Nanobody substitutions against an acyl carrier protein

The target was an acyl carrier protein from uncultured Acetatifactor sp.

Target sequence: MKADDVCSKVIEILDAYMEGVEWDSIGHDAGLAEQGMDSMTFIQVVVDIEAQFDIEIPDEYLLAEKMGTIGRIVDVVCGLLDGSI

Starting nanobody, numbered sequentially along the chain: QVQLQESGGGLVQAGGSLRLSCAASGTTLSGNVSGWYRQAPGKEREFVAAILSRGRTLYADSVKGRFTISRDNAKNTVYLQMNSLKPEDTAVYYCAVNEPKPGTRRPTRYWGQGTQVTVSS

In silico complex, binder last:
């Protein structure tokens, strides 16, 4: 699956949980916590990502420093899908 | 209607332990993400721990290794075991659950009333 396709699906999931975010206007390195995502919402997003891509995200990645931006989430998902992580 | 009732707070000396309980009604904890937040006087409410629907757990760095979250699905209750307590852990502890809304994935967050934990030096 190409990274652009992963990114589109990740944004779709985030949009379901985060009202009022202008996804076209924020950078993929912008912090999702600063956009209003708290820790329990982040956990819910992870559950949906695992189901969407049929993956299991290791516990060591369930941290804002590892998955706190769109870009980092896409990197983790792509890495799991291609086996590099 | 969803109701969350915390219990188990109190006064404890530094180094001591407490176990908090949160009994839920009007929702099923096993199907939802639930957890604990805390708020010290003059500070914002901060995340402490969460347990996912499938049982995975997540902790704030400040409590990792000292606190353990668990869930008893038969009692519809989530627990927070707090060991090696420090004065910095003094706060009101709130239980929370994310319940999905019908027709959307966006959950509704419900909160308990809070239970006071005071750790004396």
């Amino acid at each position: 699956m190409k990274a652009d396709d992963v990114c589109s699906k990740v944004i779709e999931i985030l949009d379901a949980y985060m009202e009022g975010v202008e996804w076209d206007s924020i950078g993929h390195d912008a912090g999702l916590a600063e956009q209003g995502m708290d820790s329990m919402t982040f956990i819910q997003v992870v559950v949906d990502i695992e189901a969407q891509f049929d993956i299991e995200i290791p516990d060591e990645y369930l941290l804002a420093e590892k998955m706190g931006t769109i870009g980092r989430i896409v990197d983790v998902v792509c890495g799991l899908l291609d086996g590099s992580i | 209607q969803v109701q969350l009732q915390e219990s188990g707070g109190g006064l404890v000396q530094a180094g001591g332990s407490l176990r908090l309980s949160c009994a839920a009604s009007g929702t099923t904890l096993s199907g939802n993400v639930s957890g604990w937040y805390r708020q010290a006087p003059g500070k914002e409410r901060e995340f402490v721990a969460a347990i996912l629907s499938r049982g995975r757990t997540l902790y704030a760095d400040s409590v990792k290794g000292r606190f353990t979250i668990s869930r008893d699905n038969a009692k519809n209750t989530v627990y927070l075991q707090m060991n090696s307590l420090k004065p910095e852990d003094t706060a009101v502890y709130y239980c929370a659950v994310n319940e999905p809304k019908p027709g959307t994935r966006r959950p509704t967050r419900y909160w308990g009333q809070g239970t006071q934990v005071t750790v004396s030096s």

All structures here are computed models of the nanobody with its target, and all binding outcomes are predictions drawn from them rather than measurements.

The first mutant was V97A, in CDR3 of the nanobody, where the valine only grazed the target's M40. Predicted affinity stayed about the same, and the starting design remained the parent sequence. The mutant could not be placed on the target with confidence, so the alanine's contacts were unknown. The valine had probably contributed little, given how marginal its contact was.

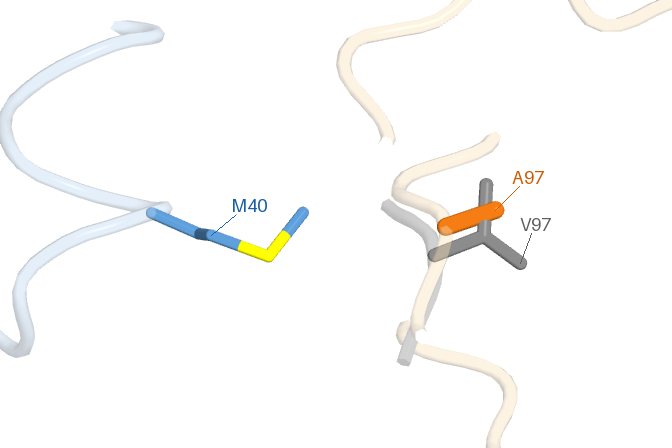
V97A beside the target's M40, with the old side chain in gray, the new one in orange and the target in blue. In every panel, a dashed line is a polar contact in that particular model; the discussion ignores those that don't recur across predictions.

N98V changed the next CDR3 residue, an asparagine that lay against the target's M40 and formed a hydrogen bond with its backbone. The substitution was predicted to destabilize the complex and was not kept. No reliable binding mode emerged for the mutant. A valine side chain cannot form hydrogen bonds, so the loss of a polar group at this spot was one plausible cause.

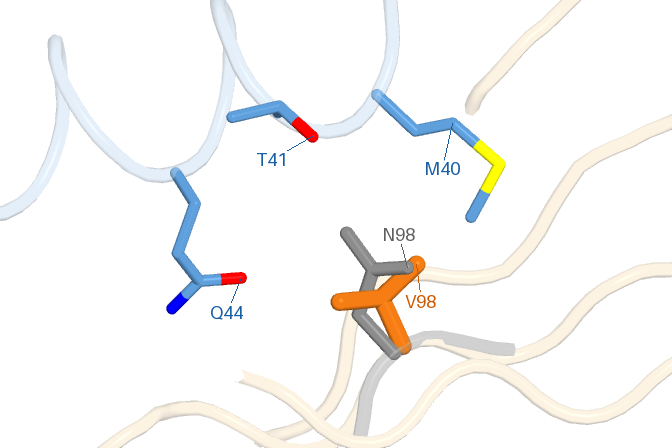
N98V laid onto the parent's pose, with target residues M40, T41 and Q44.

Further along CDR3, P107K replaced a proline that rested on the target's Y17. Predicted affinity decreased, and the proline stayed. The model left the lysine's position uncertain. Proline both restrains a loop and offers a compact nonpolar ring to an aromatic neighbor, and a long, flexible, charged side chain may have failed at either job.

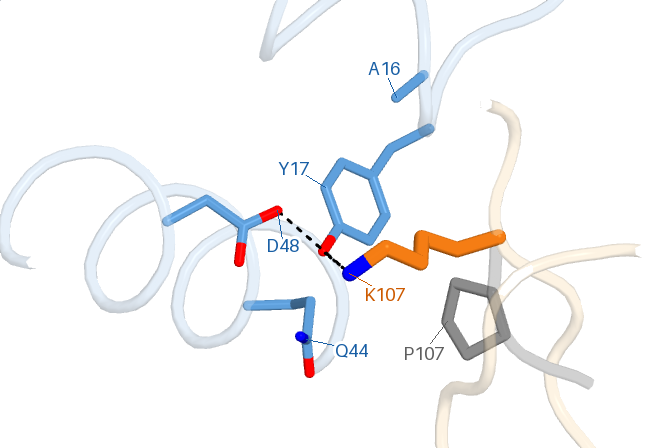
P107K with target residues A16, Y17, Q44 and D48.

N98T returned to the asparagine that contacted the side chain and backbone of the target's M40. This substitution was expected to hurt, and the parent sequence was unchanged. Again there was no dependable geometry to inspect. Threonine can form hydrogen bonds, so polarity alone was evidently not enough. Both threonine and valine branch close to the backbone and lack the reach of asparagine's amide, which suggested that shape mattered at this position.

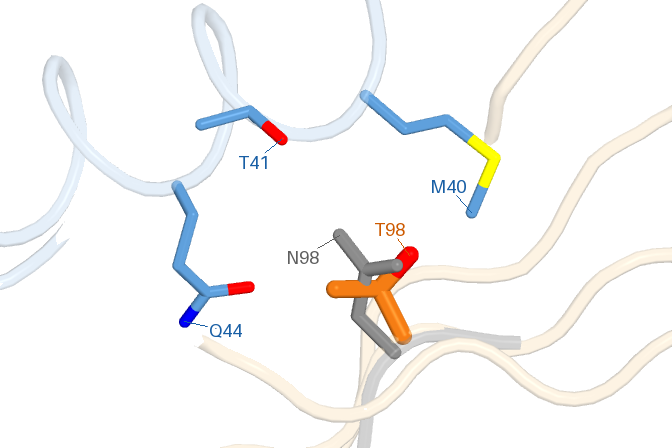
N98T laid onto the parent's pose, with target residues M40, T41 and Q44.

In R109Y, the residue replaced was a CDR3 arginine that made a salt bridge with the target's D38 and leaned on M40. The modelled interaction got weaker, so the tyrosine was dropped. How the mutant sat on the target was unresolved. Tyrosine could in principle cover a methionine, but it has no positive charge to offer an aspartate, and the missing ion pair was the likeliest explanation.

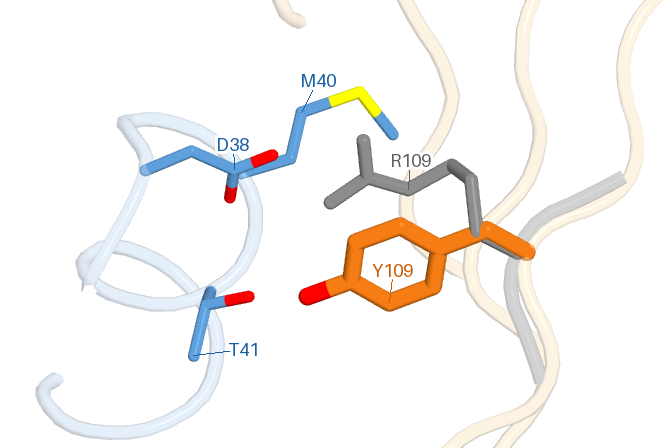
R109Y laid onto the parent's pose, with target residues D38, M40 and T41.

V33L lengthened a CDR1 side chain that was in nonpolar contact with the target's I43. It was predicted to boost binding greatly, and this mutant became the parent sequence. The leucine kept I43 and also reached M40 and Q44, which lie together on one face of a target helix. Elsewhere, the nanobody's L58 gained a contact with the target's D59, while N98 lost its hydrogen bond to the M40 backbone. The extra carbon probably filled space that valine had left open, burying enough nonpolar surface to outweigh that lost bond.

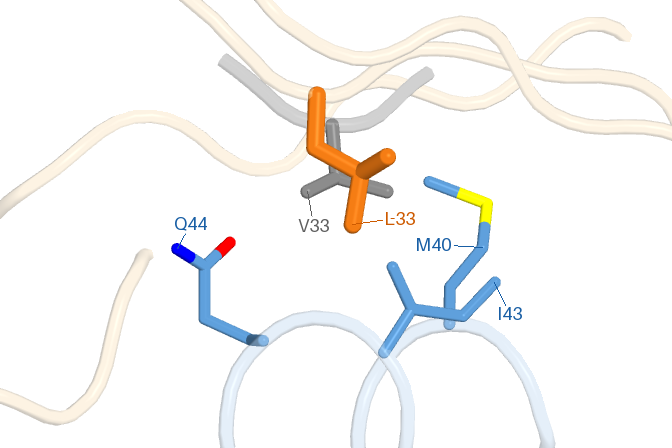
V33L with target residues M40, I43 and Q44.

L33F then put an aromatic ring in place of the leucine that spanned the target's M40, I43 and Q44. Predicted affinity fell sharply, and leucine was retained. The phenylalanine mutant had no trustworthy pose, so a clash could only be inferred. Taken together, the variants suggested a space of limited size, which valine underfilled and a broad, rigid ring overfilled.

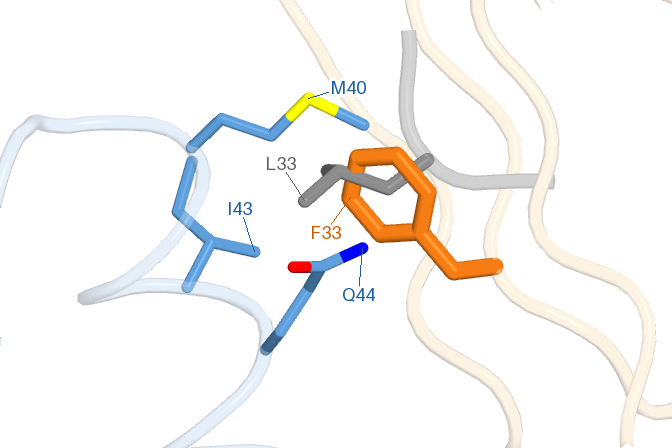
L33F with target residues M40, I43 and Q44.

Nearby in CDR1, G35Y added a large side chain to a glycine that made only glancing contact with the target's M40. The substitution was predicted to destabilize the complex severely and was discarded. The model did not settle on a placement for this mutant. A glycine can matter for the room it leaves, and the tyrosine may have occupied space needed by M40 or by neighboring nanobody residues.

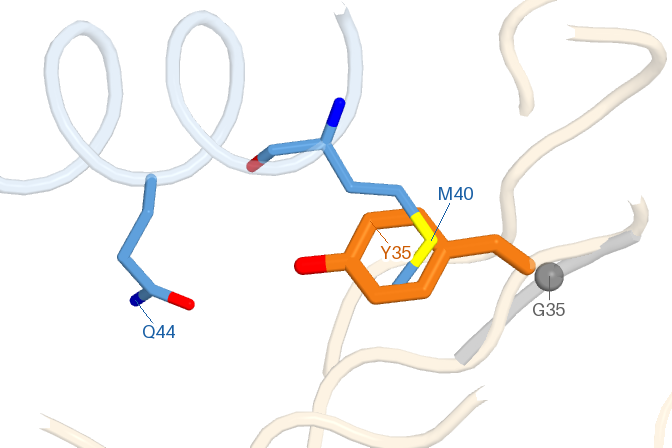
G35Y laid onto the parent's pose, with target residues M40 and Q44.

R109S shortened the CDR3 arginine that paired with the target's D38 and lay along M40. The modelled interaction became much weaker, and the arginine stayed. Serine came only just within reach of D38, M40 and T41, and the salt bridge was gone. The nanobody framework adjusted as well: Y37 traded its hydrogen bond with D38 for a hydrogen bond and close contact with the target's S39, while F47 lost touch with S39. N98 recovered its bond to the M40 backbone, but this did not compensate. As with tyrosine, the loss of charge was the probable cause, here compounded by a loss of reach.

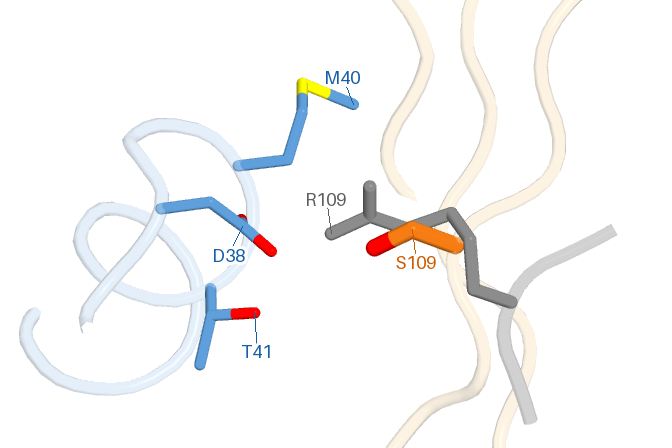
R109S with target residues D38, M40 and T41.

G31L altered a CDR1 glycine that had no consistent contact with the target. Predicted binding was essentially unchanged, and the substitution was not carried forward. The leucine found no lasting partner on the target either. Added nonpolar surface presumably did little in a place where there was nothing to bury it against.

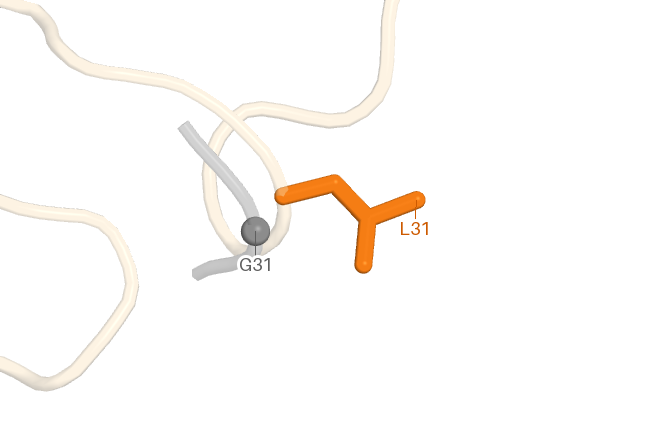
G31L, with no target residue near enough to be drawn.

P100R changed a CDR3 proline that likewise made no persistent contact with the target. Predicted affinity increased, and the parent sequence became V33L/P100R. The arginine formed a salt bridge with the target's D48 and a hydrogen bond with Y17. Other CDR3 residues gained contacts too: N98 bonded to the M40 backbone again, R105 bonded to the backbone of the target's E12, and P107 met Q44. Arginine's length and positive charge probably suited this edge of the site, where an acidic group and a tyrosine were both within reach. Removing the proline may also have let the loop settle differently, and the two effects could not be separated.

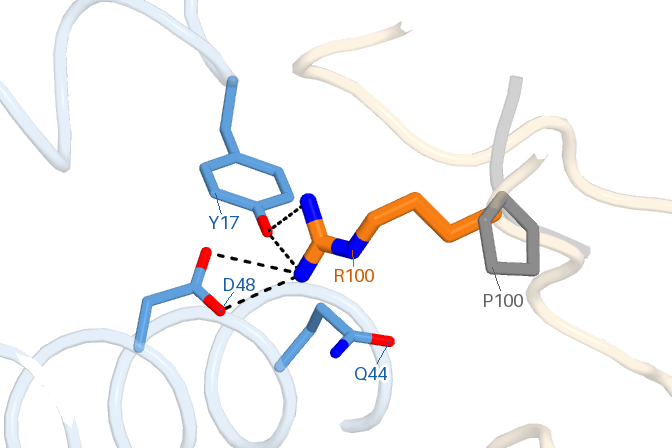
P100R with target residues Y17, Q44 and D48.

R109L was made on this new parent, in which the arginine held its salt bridge with the target's D38 and a hydrogen bond with T41. Leucine was expected to hurt badly and was not adopted. Its contacts could not be read from the uncertain model, but its side chain can make neither polar interaction. Aromatic, small polar and aliphatic replacements had now all lowered predicted affinity, which pointed to a need for a long, positively charged side chain facing D38.

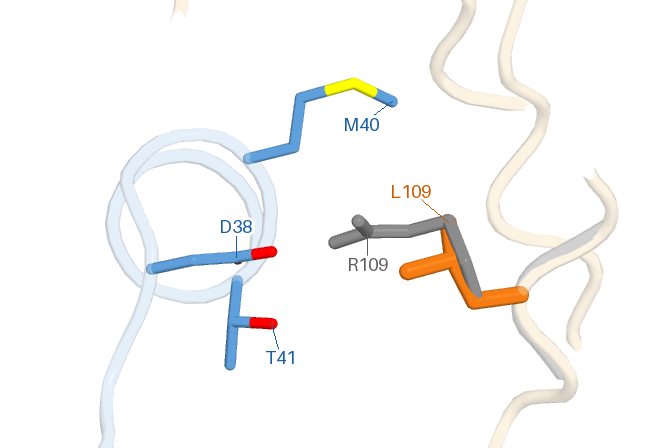
R109L laid onto the parent's pose, with target residues D38, M40 and T41.

In CDR2, L58W enlarged a leucine that touched the target's I43, D59 and L62. The substitution was predicted to make little difference to binding, so the parent sequence stood. Tryptophan retained I43 and L62 but not D59, and the nanobody's L52 lost its contact with I43. This position seemed to have room for bulk, although any benefit from the larger ring may have been offset by the disturbance to L52.

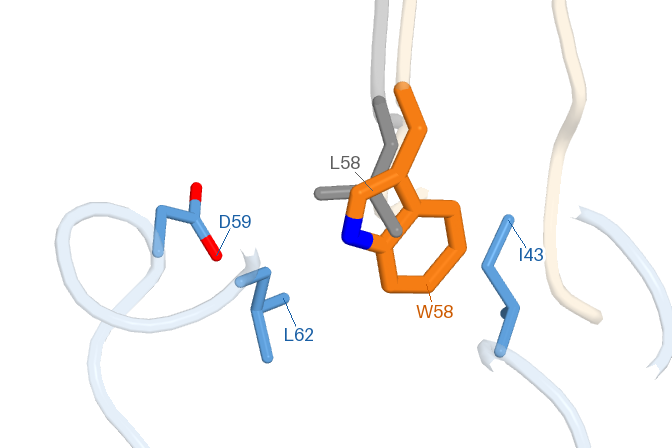
L58W with target residues I43, D59 and L62.

G35W revisited the CDR1 glycine at the fringe of the target's M40. It was predicted to diminish binding greatly, and the glycine was kept. The tryptophan did contact M40, I43 and Q44, but the nanobody shifted on the target, and L33 gave up those same residues and moved to V47. In the framework, R45 picked up M40 and the backbone of F47 formed a hydrogen bond with S39. The ring appeared to have displaced a well-fitting leucine from its site. Along with the tyrosine result, this suggested that position 35 had no room for an aromatic side chain in the parent's binding mode.

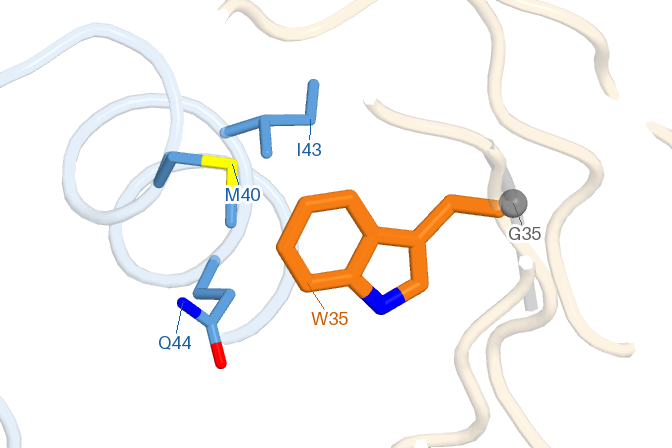
G35W with the parent nanobody laid onto the new pose, showing target residues M40, I43 and Q44.

L58V trimmed the CDR2 leucine that contacted the target's I43, D59 and L62. The substitution was predicted to stabilize the complex, and it joined the parent sequence. Valine kept I43 and L62, left the charged D59 and gained the nonpolar L63. In CDR3, N98 added a hydrogen bond to the target's Q44, while R105 lost its bond to the E12 backbone. Leaving D59 was unlikely to be the whole reason, since tryptophan had done the same with no predicted gain. More probably, the compact side chain let this part of the nanobody fit more closely against L62 and L63 without unsettling L52.

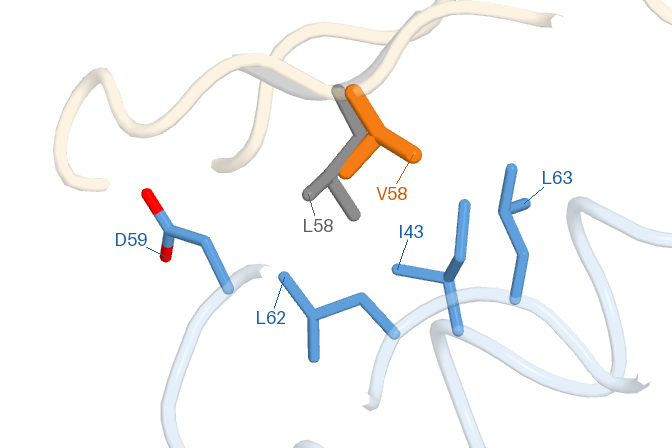
L58V with target residues I43, D59, L62 and L63.

K101R exchanged one basic residue for another at a CDR3 position that had no regular partner on the target. The modelled interaction was about as strong as before, and the lysine was left in place. The arginine also failed to engage the target in any sustained way. Although it sat next to R100, it was presumably not positioned to reach an acidic group, and the net charge was unchanged.

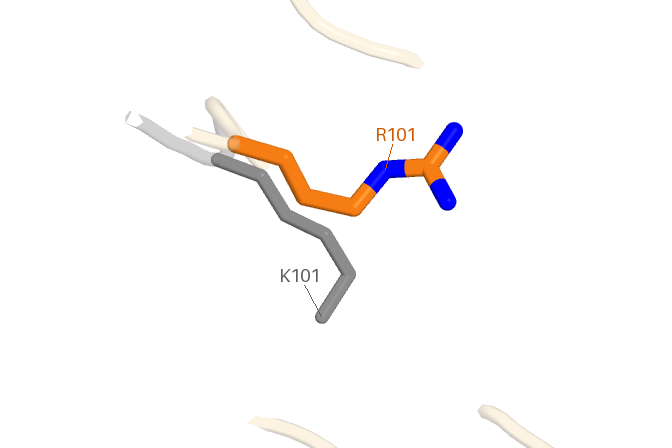
K101R, with no target residue lying close enough to be shown.

The best design overall was V33L/L58V/P100R, which had a confidently modelled interface and far higher predicted affinity than the starting nanobody.

Final sequence: QVQLQESGGGLVQAGGSLRLSCAASGTTLSGNLSGWYRQAPGKEREFVAAILSRGRTVYADSVKGRFTISRDNAKNTVYLQMNSLKPEDTAVYYCAVNERKPGTRRPTRYWGQGTQVTVSS

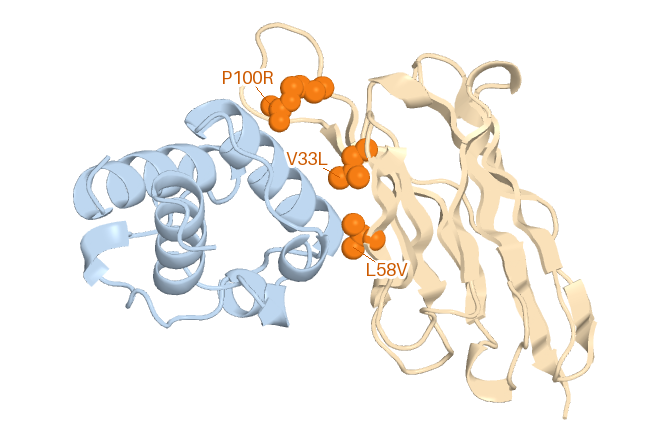
The whole final complex, with the target in pale blue, the nanobody in pale orange and the side chains that differ from the start as orange spheres.

The predictions favored a closely fitted nonpolar center on the target's M40 and I43, extending to V47, L62 and L63. Of the residues tried, leucine suited nanobody position 33, which gave the largest predicted gain, and valine suited position 58, with glycine leaving room at 35. Y37, F47, L52 and A96 completed this center but were never varied. In CDR3, the models preferred asparagine at 98, bonded to the M40 backbone and Q44, and proline at 107, against Y17 and Q44.

Around that center, the predictions favored arginines placed within reach of the target's acidic residues: R109 at D38 and R100 at D48. R56 also paired with E50 and D59, and R105 with D15, though neither was tested. The nanobody's D61 lay close to the like-charged E65 of the target, a possible repulsion that also went untested. The substitutions to avoid, on these predictions, were aromatic rings at 33 or 35, uncharged residues at 109, short branched residues at 98 and lysine at 107. Those tried at 31, 97 and 101, where the nanobody had little or no contact with the target, offered no predicted benefit.